Designing a minibinder against TonB

The target is protein TonB from Microbulbifer thermotolerans: MKLLKLMFALAVFAAGSNTASANDALDQYATQLKKHTAQHVRYPRRAQERQWEGVVQLQITIDAQGQVQDIQVLKESNYSSLNRAALRSVESANPYPAIPAELGLDSYEFVVPINFKLSG

The starting binder, and first template, is: SDEDLEEVRELLARAEASRDFGKYLPELIIAFYRLLFIFDGSRETRREFREEFRRAMREYRRRGGEGGRDELLEVLRRLLRAIEEAEAQQ

In silico complex, binder last:
């Protein structure tokens, strides 16, 4: 079923509540944020032509309204063009979906791997 | 690349002039990493810029946006100058 995420420790703040329900809401939100980011990724044309592949890992902090407040590059790919494209995806994705009010968070931090892979 | 540097200079000017500096934070962070990826310096120098930027960010946040903006802008300006100096030597 749904797996516990790195953010589960933050979700455990829900004292006395149905923990499975709180984890579901947080997992669904985290999935939504990753999907939202992925929808804004553009593979640089030159990188496609050269068949450059890689993963860029970003740590993103958003406020309650989904506005990006911080970005850290946790892992660079070997290619500057892919690293820059990953950052542009976050710029394009801002603002993110607002934090659901039922989570009771003023900010939320998540890690998104942006995978540049060619089929074939 | 000259277009990238000019875009960052214009961003810095807009952020410096703004009454709402905090709204520029995402763009400033992205600009920092764009410059860092362009910068042809040693691994140690790149690490020093990154650490300085993260420290300036922490200071800005700790002060609730009431100060520290000049330190953020200065890191970006120093990195711009480092890139320009390196390109002038080519």
């Amino acid at each position: 079923m749904k797996l516990l995420k790195l953010m589960f420790a933050l979700a455990v703040f829900a004292a006395g509540s149905n923990t499975a329900s709180a984890n579901d809401a947080l997992d669904q939100y985290a999935t939504q944020l990753k999907k939202h980011t992925a929808q804004h990724v553009r593979y640089p044309r030159r990188a496609q032509e050269r068949q450059w592949e890689g993963v860029v890992q970003l740590q993103i902090t958003i406020d309650a309204q989904g506005q990006v407040q911080d970005i850290q590059v946790l892992k660079e790919s070997n290619y500057s063009s892919l690293n820059r494209a990953a950052l542009r995806s976050v710029e394009s994705a801002n603002p993110y979906p607002a934090i659901p009010a039922e989570l009771g968070l003023d900010s939320y931090e998540f890690v998104v791997p942006i995978n540049f892979k060619l089929s074939g | 690349s000259d277009e990238d540097l000019e875009e960052v200079r214009e961003l810095l000017a807009r952020a410096e002039a703004s009454r709402d500096f905090g709204k520029y934070l995402p763009e400033l962070i992205i600009a920092f990493y764009r410059l860092l990826f362009i910068f042809d310096g040693s691994r140690e120098t790149r690490r020093e810029f990154r650490e300085e930027f993260r420290r300036a960010m922490r200071e800005y946040r700790r002060r609730g946006g009431e100060g520290g903006r000049d330190e953020l802008l200065e890191v970006l300006r120093r990195l711009l100058r480092a890139i320009e100096e390196a390109e002038a030597q080519q």

All structures and binding outcomes here are computed predictions, untested by experiment.

Mutant 1. What happens on changing the binder's isoleucine 29 to asparagine, phenylalanine 37 to histidine and arginine 61 to histidine? On the target, Ile29 touches Asp70 and Ile71; Phe37 touches Glu76, Asn83, Arg84 and Leu87; and Arg61 meets Asp70 and hydrogen-bonds to the Gln69 backbone.

Result: The mutant is expected to be a much weaker binder, with no reliable docking. Making two greasy contact residues polar probably costs important packing.

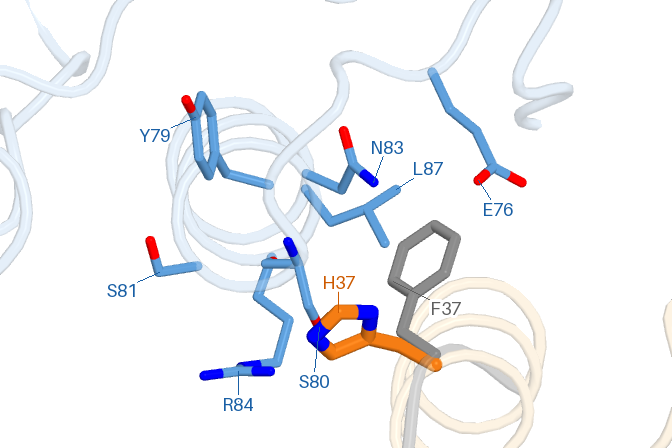
Phenylalanine 37 to histidine on the template's pose, with the old side chain gray, the new one orange and target residues, including Glu76, Arg84 and Leu87, blue. Throughout, dashed lines are the polar contacts of just the one model drawn; the text counts only contacts that most of the models share.

Mutant 2. How about isoleucine 30 to lysine with arginine 46 to tyrosine? Ile30 rests against the target's Ile71 and Glu91, while Arg46 has no lasting contact.

Result: The pair is predicted to impair binding severely, and no clear pose emerges. The likelier cause is a charge placed against the target's hydrophobic Ile71.

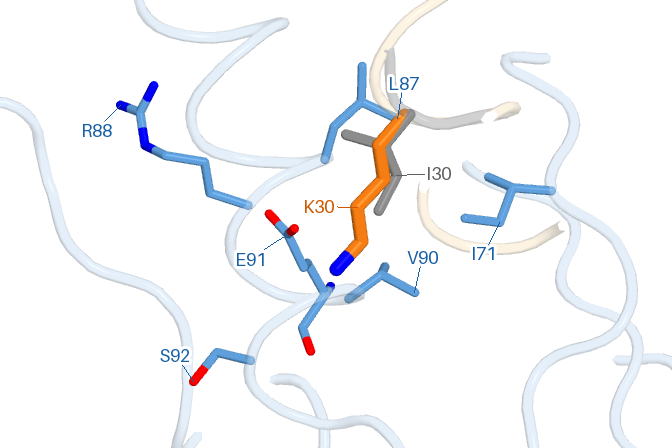
Isoleucine 30 to lysine on the template's pose, near target Ile71, Leu87 and Glu91.

Mutant 3. What follows from isoleucine 29 to leucine and glycine 68 to alanine? Ile29 contacts the target's Asp70 and Ile71; Gly68, in the binder's fourth helix, makes no regular contact.

Result: A weaker binder is expected. Leu29 keeps only Asp70, and packing by binder residues 26, 54 and 61 recedes. New salt bridges from the binder's first helix to the target's Arg84 and Arg88 apparently fail to compensate.

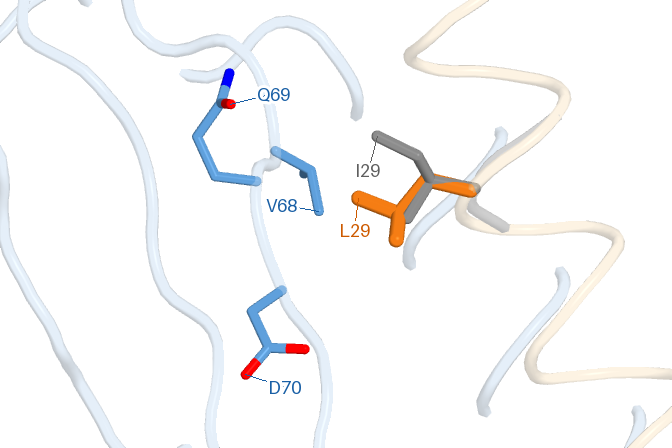
Isoleucine 29 to leucine, with the old binder laid onto the new pose, beside target Val68, Gln69 and Asp70.

Mutant 4. What comes of proline 26 to leucine, arginine 34 to lysine, arginine 54 to lysine and arginine 61 to leucine? On the target, Pro26 touches Val68, Arg34 grazes Leu87, Arg54 pairs with Asp70 and touches Gln72, and Arg61 contacts Gln69 and Asp70.

Result: Predicted binding is about unchanged. Leu26 extends to the target's Glu91 and Asn94, but the salt bridge at 54 and hydrogen bond at 61 disappear. Gains and losses may cancel.

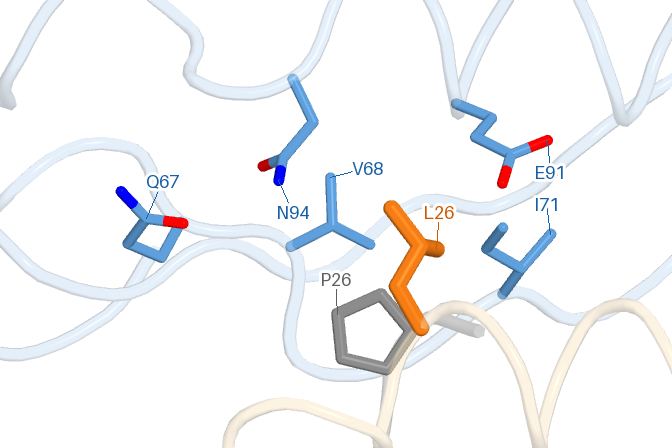
Proline 26 to leucine, near target Val68, Glu91 and Asn94.

Mutant 5. How does the binder respond to isoleucine 29 to serine, tyrosine 33 to serine and arginine 54 to leucine? Ile29 touches the target's Asp70 and Ile71, Tyr33 covers Val73 and Leu87, and Arg54 contacts Asp70 and Gln72.

Result: These swaps are predicted to impair binding greatly, leaving no dependable pose. Small polar serines presumably leave hydrophobic surface uncovered, and leucine cannot form a salt bridge.

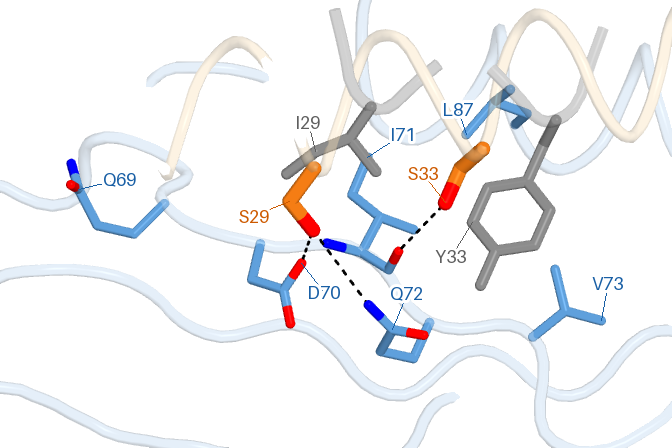
Isoleucine 29 to serine and tyrosine 33 to serine, near target Asp70, Ile71, Val73 and Leu87.

Mutant 6. What about proline 26 to leucine, tyrosine 33 to isoleucine and arginine 34 to methionine? Pro26 meets the target's Val68, Tyr33 lies on Val73 and Leu87, and Arg34 only brushes Leu87.

Result: This is expected to be a stronger binder and becomes the template. On the target, Leu26 reaches Val68, Glu91 and Asn94, Ile33 contacts Ile71 and Leu87, and Met34 lies against Arg84 and Leu87. The binder's Asp4 also pairs with Arg84. Broader hydrophobic contact and one less positive charge near Arg84 may both help.

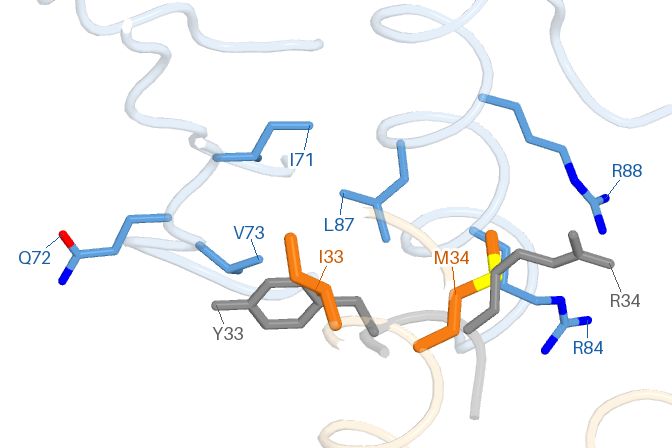
Tyrosine 33 to isoleucine and arginine 34 to methionine, near target Ile71, Arg84 and Leu87.

Mutant 7. What is the effect of leucine 26 to glutamine, isoleucine 33 to proline, methionine 34 to valine and phenylalanine 37 to methionine? The first three hold the contacts just described, and Phe37 touches the target's Val73, Glu76, Asn83 and Leu87.

Result: No real change in binding is predicted. Gln26 hydrogen-bonds to the target's Val68 backbone, Pro33 keeps Leu87, Val34 hardly reaches it, and Met37 retains all but Leu87. New packing by binder residues 29 and 50 may offset the losses, though such tolerance of a helical proline is surprising.

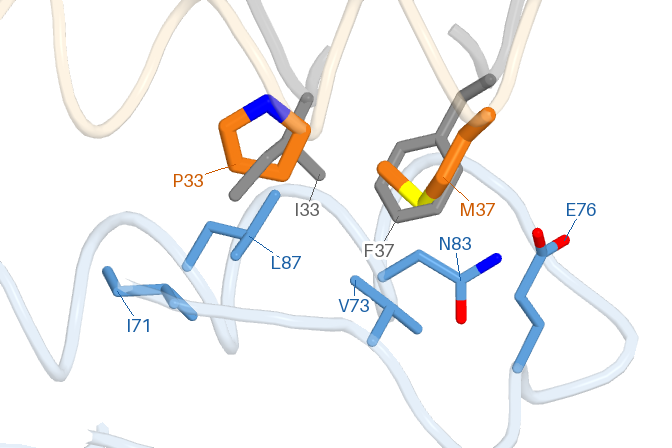
Phenylalanine 37 to methionine and isoleucine 33 to proline, near target Ile71, Val73, Glu76 and Leu87.

Mutant 8. How do isoleucine 30 to valine, isoleucine 33 to phenylalanine and phenylalanine 37 to asparagine fare? All three originals touch the target's Leu87, with both isoleucines also on Ile71 and Phe37 spanning Val73, Glu76 and Asn83.

Result: A far weaker binder is predicted. Val30 loses the target's Ile71, Phe33 trades Leu87 for Asp70, and Asn37 keeps only Val73. Thinner coverage around Leu87 is a plausible cause.

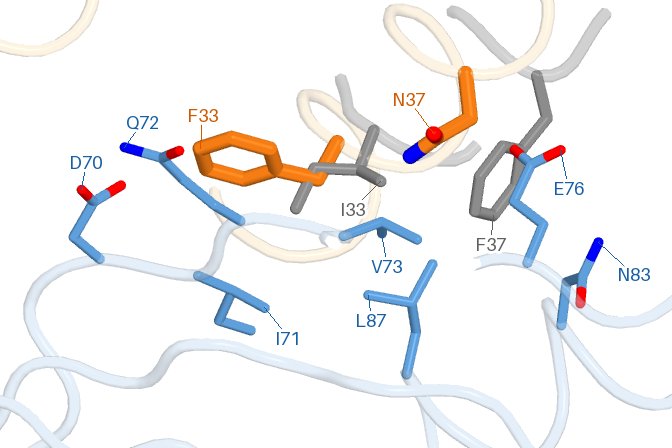
Phenylalanine 37 to asparagine and isoleucine 33 to phenylalanine, near target Asp70, Ile71, Val73 and Leu87.

Mutant 9. What happens with glutamate 3 to alanine, isoleucine 29 to phenylalanine, methionine 34 to arginine and phenylalanine 37 to arginine? Glu3 has no stable contact. On the target, Ile29 touches Ile71, Met34 touches Arg84 and Leu87, and Phe37 covers Val73, Glu76, Asn83 and Leu87.

Result: The set is predicted to impair binding sharply, and the pose becomes uncertain. Two arginines near the target's Arg84 and Leu87 probably bring repulsion and poor packing.

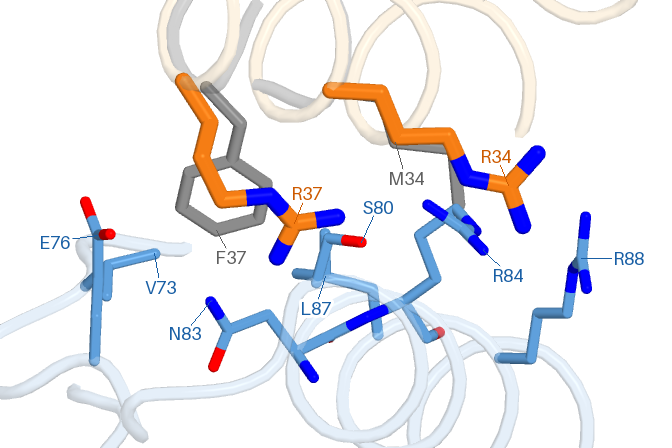
Phenylalanine 37 to arginine and methionine 34 to arginine on the template's pose, near target Val73, Arg84 and Leu87.

Mutant 10. What about glutamate 7 to arginine, glutamate 27 to leucine and phenylalanine 37 to tyrosine? Glu7 grazes the target's Arg88, Glu27 sits near the like-charged Glu91, and Phe37 contacts Val73, Glu76, Asn83 and Leu87.

Result: This is expected to be a much weaker binder, without a convincing pose. Arg7 may repel the target's Arg88, and the tyrosine hydroxyl may fit poorly.

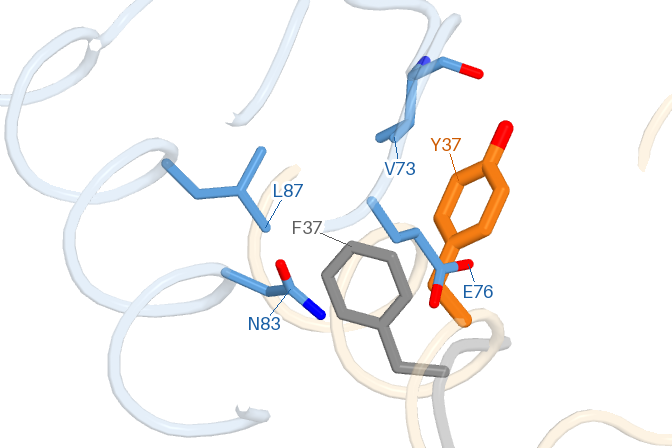
Phenylalanine 37 to tyrosine on the template's pose, near target Val73, Glu76, Asn83 and Leu87.

Mutant 11. What follows from glutamate 27 to lysine and phenylalanine 37 to leucine? Glu27 faces the target's Glu91, while Phe37 lies across Val73, Glu76, Asn83 and Leu87.

Result: The pair is predicted to improve binding, making this the template. Lys27 forms a salt bridge with the target's Glu91, and Leu37 keeps Val73 and Glu76. Turning repulsion into attraction is the likeliest explanation, although neither swap is tested alone.

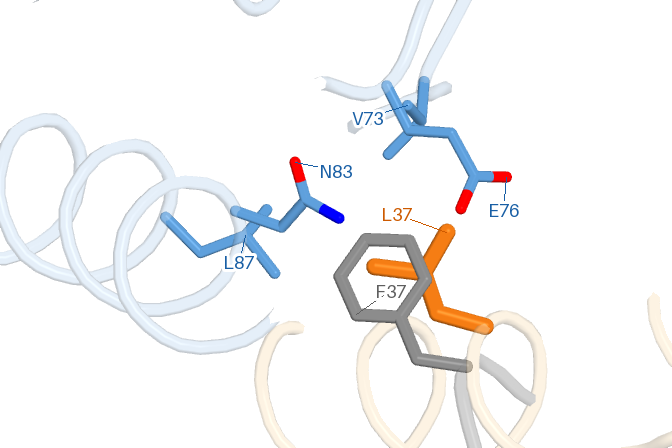
Phenylalanine 37 to leucine, near target Val73, Glu76, Asn83 and Leu87.

Mutant 12. How do leucine 26 to glutamine and lysine 27 to histidine compare? Leu26 contacts the target's Val68, Glu91 and Asn94, and Lys27 pairs with Glu91.

Result: Expect a weaker binder. Gln26 keeps only the target's Asn94, His27 offers Glu91 just a hydrogen bond, and the binder's Ile30 leaves Leu87. New salt bridges elsewhere seem insufficient. Since mutant 7 tolerates Gln26, the lost lysine may matter more.

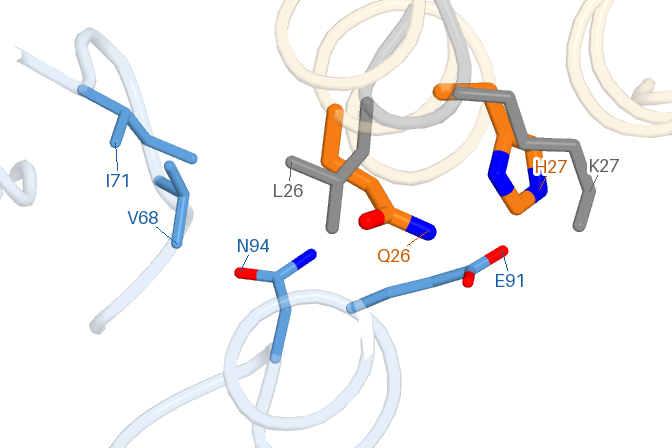
Leucine 26 to glutamine and lysine 27 to histidine, near target Val68, Glu91 and Asn94.

Mutant 13. What comes of glutamate 7 to lysine, lysine 27 to glutamine, isoleucine 29 to phenylalanine and arginine 50 to alanine? Glu7 pairs with the target's Arg88 and Lys27 with Glu91; Ile29 touches Ile71, and Arg50 skims Asp70 through Gln72.

Result: The swaps are predicted to impair binding. Lys7 and Ala50 make no lasting contact, Gln27 scarcely reaches the target's Glu91, and Phe29 shifts to Asp70. Losing both salt bridges probably contributes.

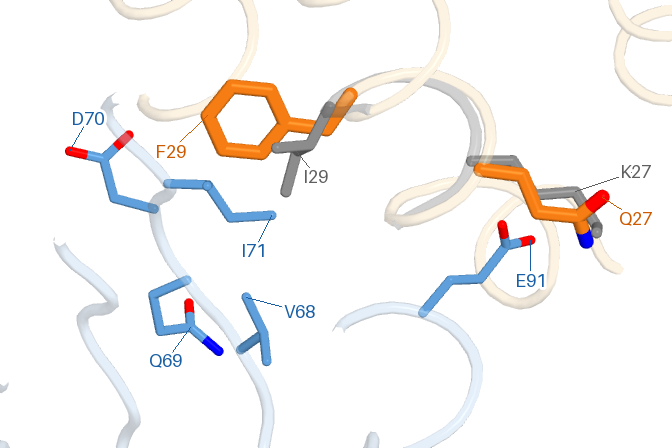
Isoleucine 29 to phenylalanine and lysine 27 to glutamine, near target Asp70, Ile71 and Glu91.

Mutant 14. What is the effect of leucine 26 to tyrosine, lysine 27 to arginine and methionine 34 to isoleucine? On the target, Leu26 touches Val68, Glu91 and Asn94, Lys27 pairs with Glu91, and Met34 contacts Arg84, Leu87 and Arg88.

Result: The prediction is a weaker binder. Ile34 preserves its contacts, but Tyr26 loses the target's Val68 and Arg27 merely brushes Glu91. Retaining the charge apparently does not guarantee the salt bridge.

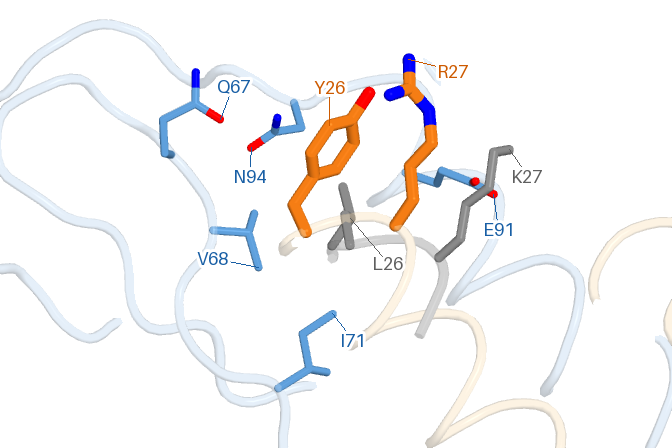
Leucine 26 to tyrosine and lysine 27 to arginine, near target Val68, Glu91 and Asn94.

Mutant 15. How about isoleucine 29 to leucine, threonine 45 to glutamate, phenylalanine 49 to tyrosine and glycine 68 to alanine? Only Ile29 consistently touches the target, at Ile71.

Result: A stronger binder is expected, and all four swaps enter the template. Leu29 contacts both Asp70 and Ile71 of the target, while the others stay off the interface. Mutant 3 shares two of these swaps yet fares worse, so the changed background or the swaps at 45 and 49 may matter; contacts alone cannot settle it.

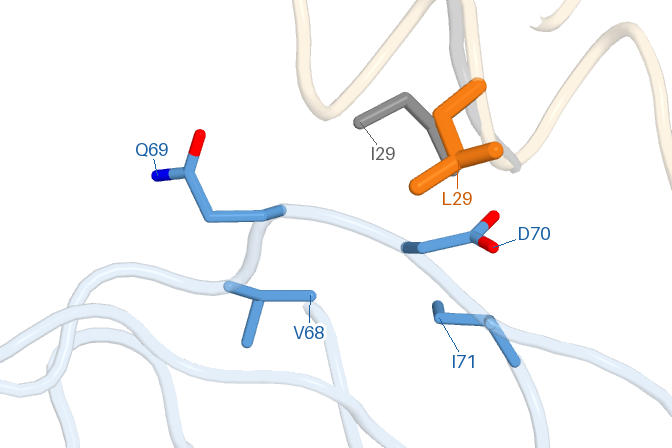
Isoleucine 29 to leucine, near target Asp70 and Ile71.

Mutant 16. What happens with leucine 26 to alanine and leucine 37 to isoleucine? Leu26 covers the target's Val68, Glu91 and Asn94, and Leu37 now rests on Glu76.

Result: Together they are predicted to impair binding. Ala26 only grazes the target's Asn94, Ile37 moves to Leu87, and the binder's Arg54 loses its hydrogen bond to Gln72. Alanine is probably too short to replace leucine's packing.

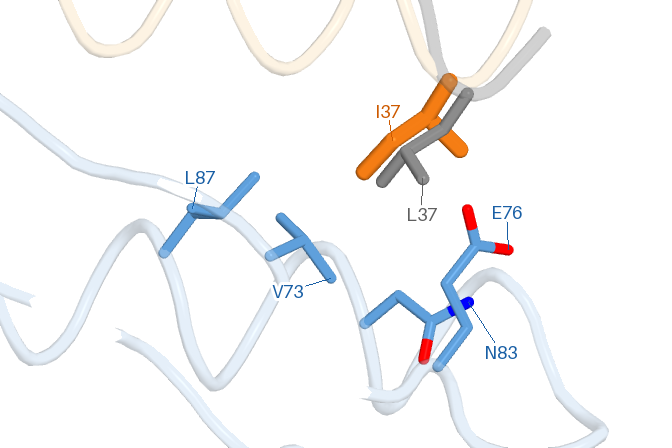
Leucine 37 to isoleucine, near target Val73, Glu76 and Leu87.

Mutant 17. What follows from leucine 29 to valine, isoleucine 30 to methionine and arginine 61 to lysine? On the target, Leu29 touches Asp70 and Ile71, Ile30 touches Leu87 and Glu91, and Arg61 hydrogen-bonds to Gln69's backbone and side chain.

Result: This is expected to be a far weaker binder. Val29 makes only glancing contact, and Lys61 loses the backbone bond. Met30 adds the target's Ile71, but the binder's Met34 leaves Leu87 and Arg88, suggesting that the longer side chain disturbs neighboring packing.

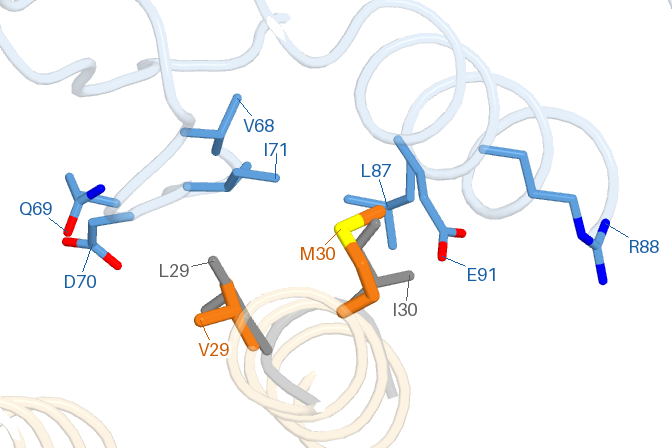
Isoleucine 30 to methionine and leucine 29 to valine, near target Asp70, Ile71, Leu87 and Glu91.

Mutant 18. How do glutamate 7 to aspartate, lysine 27 to arginine and leucine 29 to phenylalanine fare? Glu7 pairs with the target's Arg88, Lys27 pairs with Glu91, and Leu29 contacts Asp70 and Ile71.

Result: They are predicted to impair binding substantially. The shorter Asp7 hardly reaches the target's Arg88, and the binder's Arg54 loses its bond to Gln72. Arg27 and Phe29 keep their partners, so contacts only partly explain so large a drop.

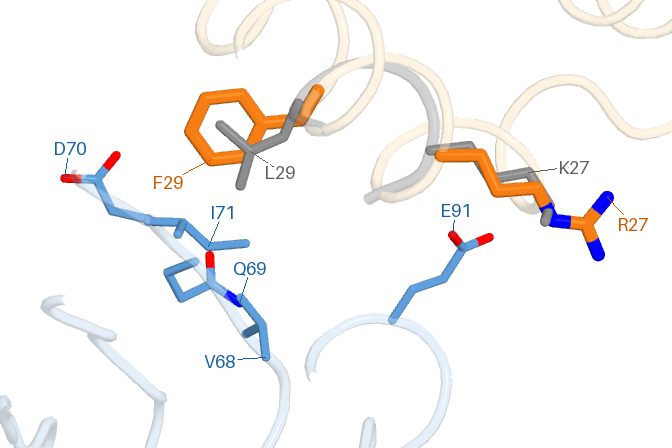
Leucine 29 to phenylalanine and lysine 27 to arginine, near target Asp70, Ile71 and Glu91.

The best design is mutant 15, which includes the swaps of mutants 6 and 11 and is expected to be a much stronger binder than the start: SDEDLEEVRELLARAEASRDFGKYLLKLLIAFIMLLLIFDGSREERREYREEFRRAMREYRRRGGEGARDELLEVLRRLLRAIEEAEAQQ

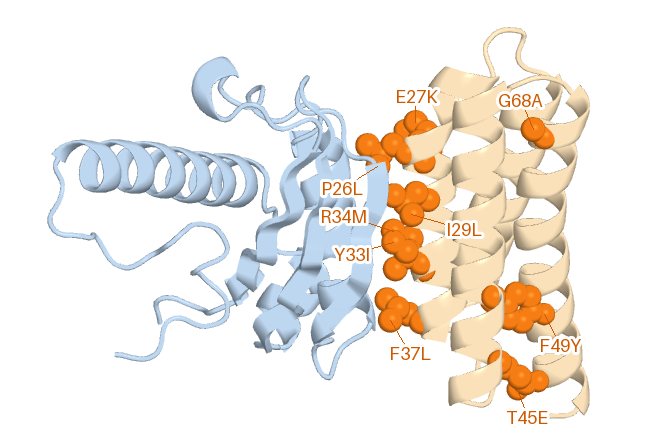
The final complex, with the target pale blue, the binder pale orange and side chains that differ from the start as orange spheres.

For this target, the predictions favor a mostly aliphatic face on the binder's second helix. Leu29, Ile30, Ile33 and Met34 cover the target's Ile71, Leu87 and their neighbors, flanked by Leu26 at Val68 and Asn94 and by Leu37 at Glu76. Around this face they favor complementary polar partners: binder Lys27 for target Glu91, Asp4 for Arg84, Glu7 for Arg88, Arg54 for Asp70 and Gln72, and Arg61 for Gln69.

Because the swaps come in groups, the warnings are inferences. The predictions disfavor polar or charged residues at binder positions 29, 30 and 37, valine or phenylalanine at 29, alanine or tyrosine at 26, and a positive charge at 7. Every mutant that replaces Ile30 or Lys27 is predicted to bind more weakly, even when the replacement is chemically similar.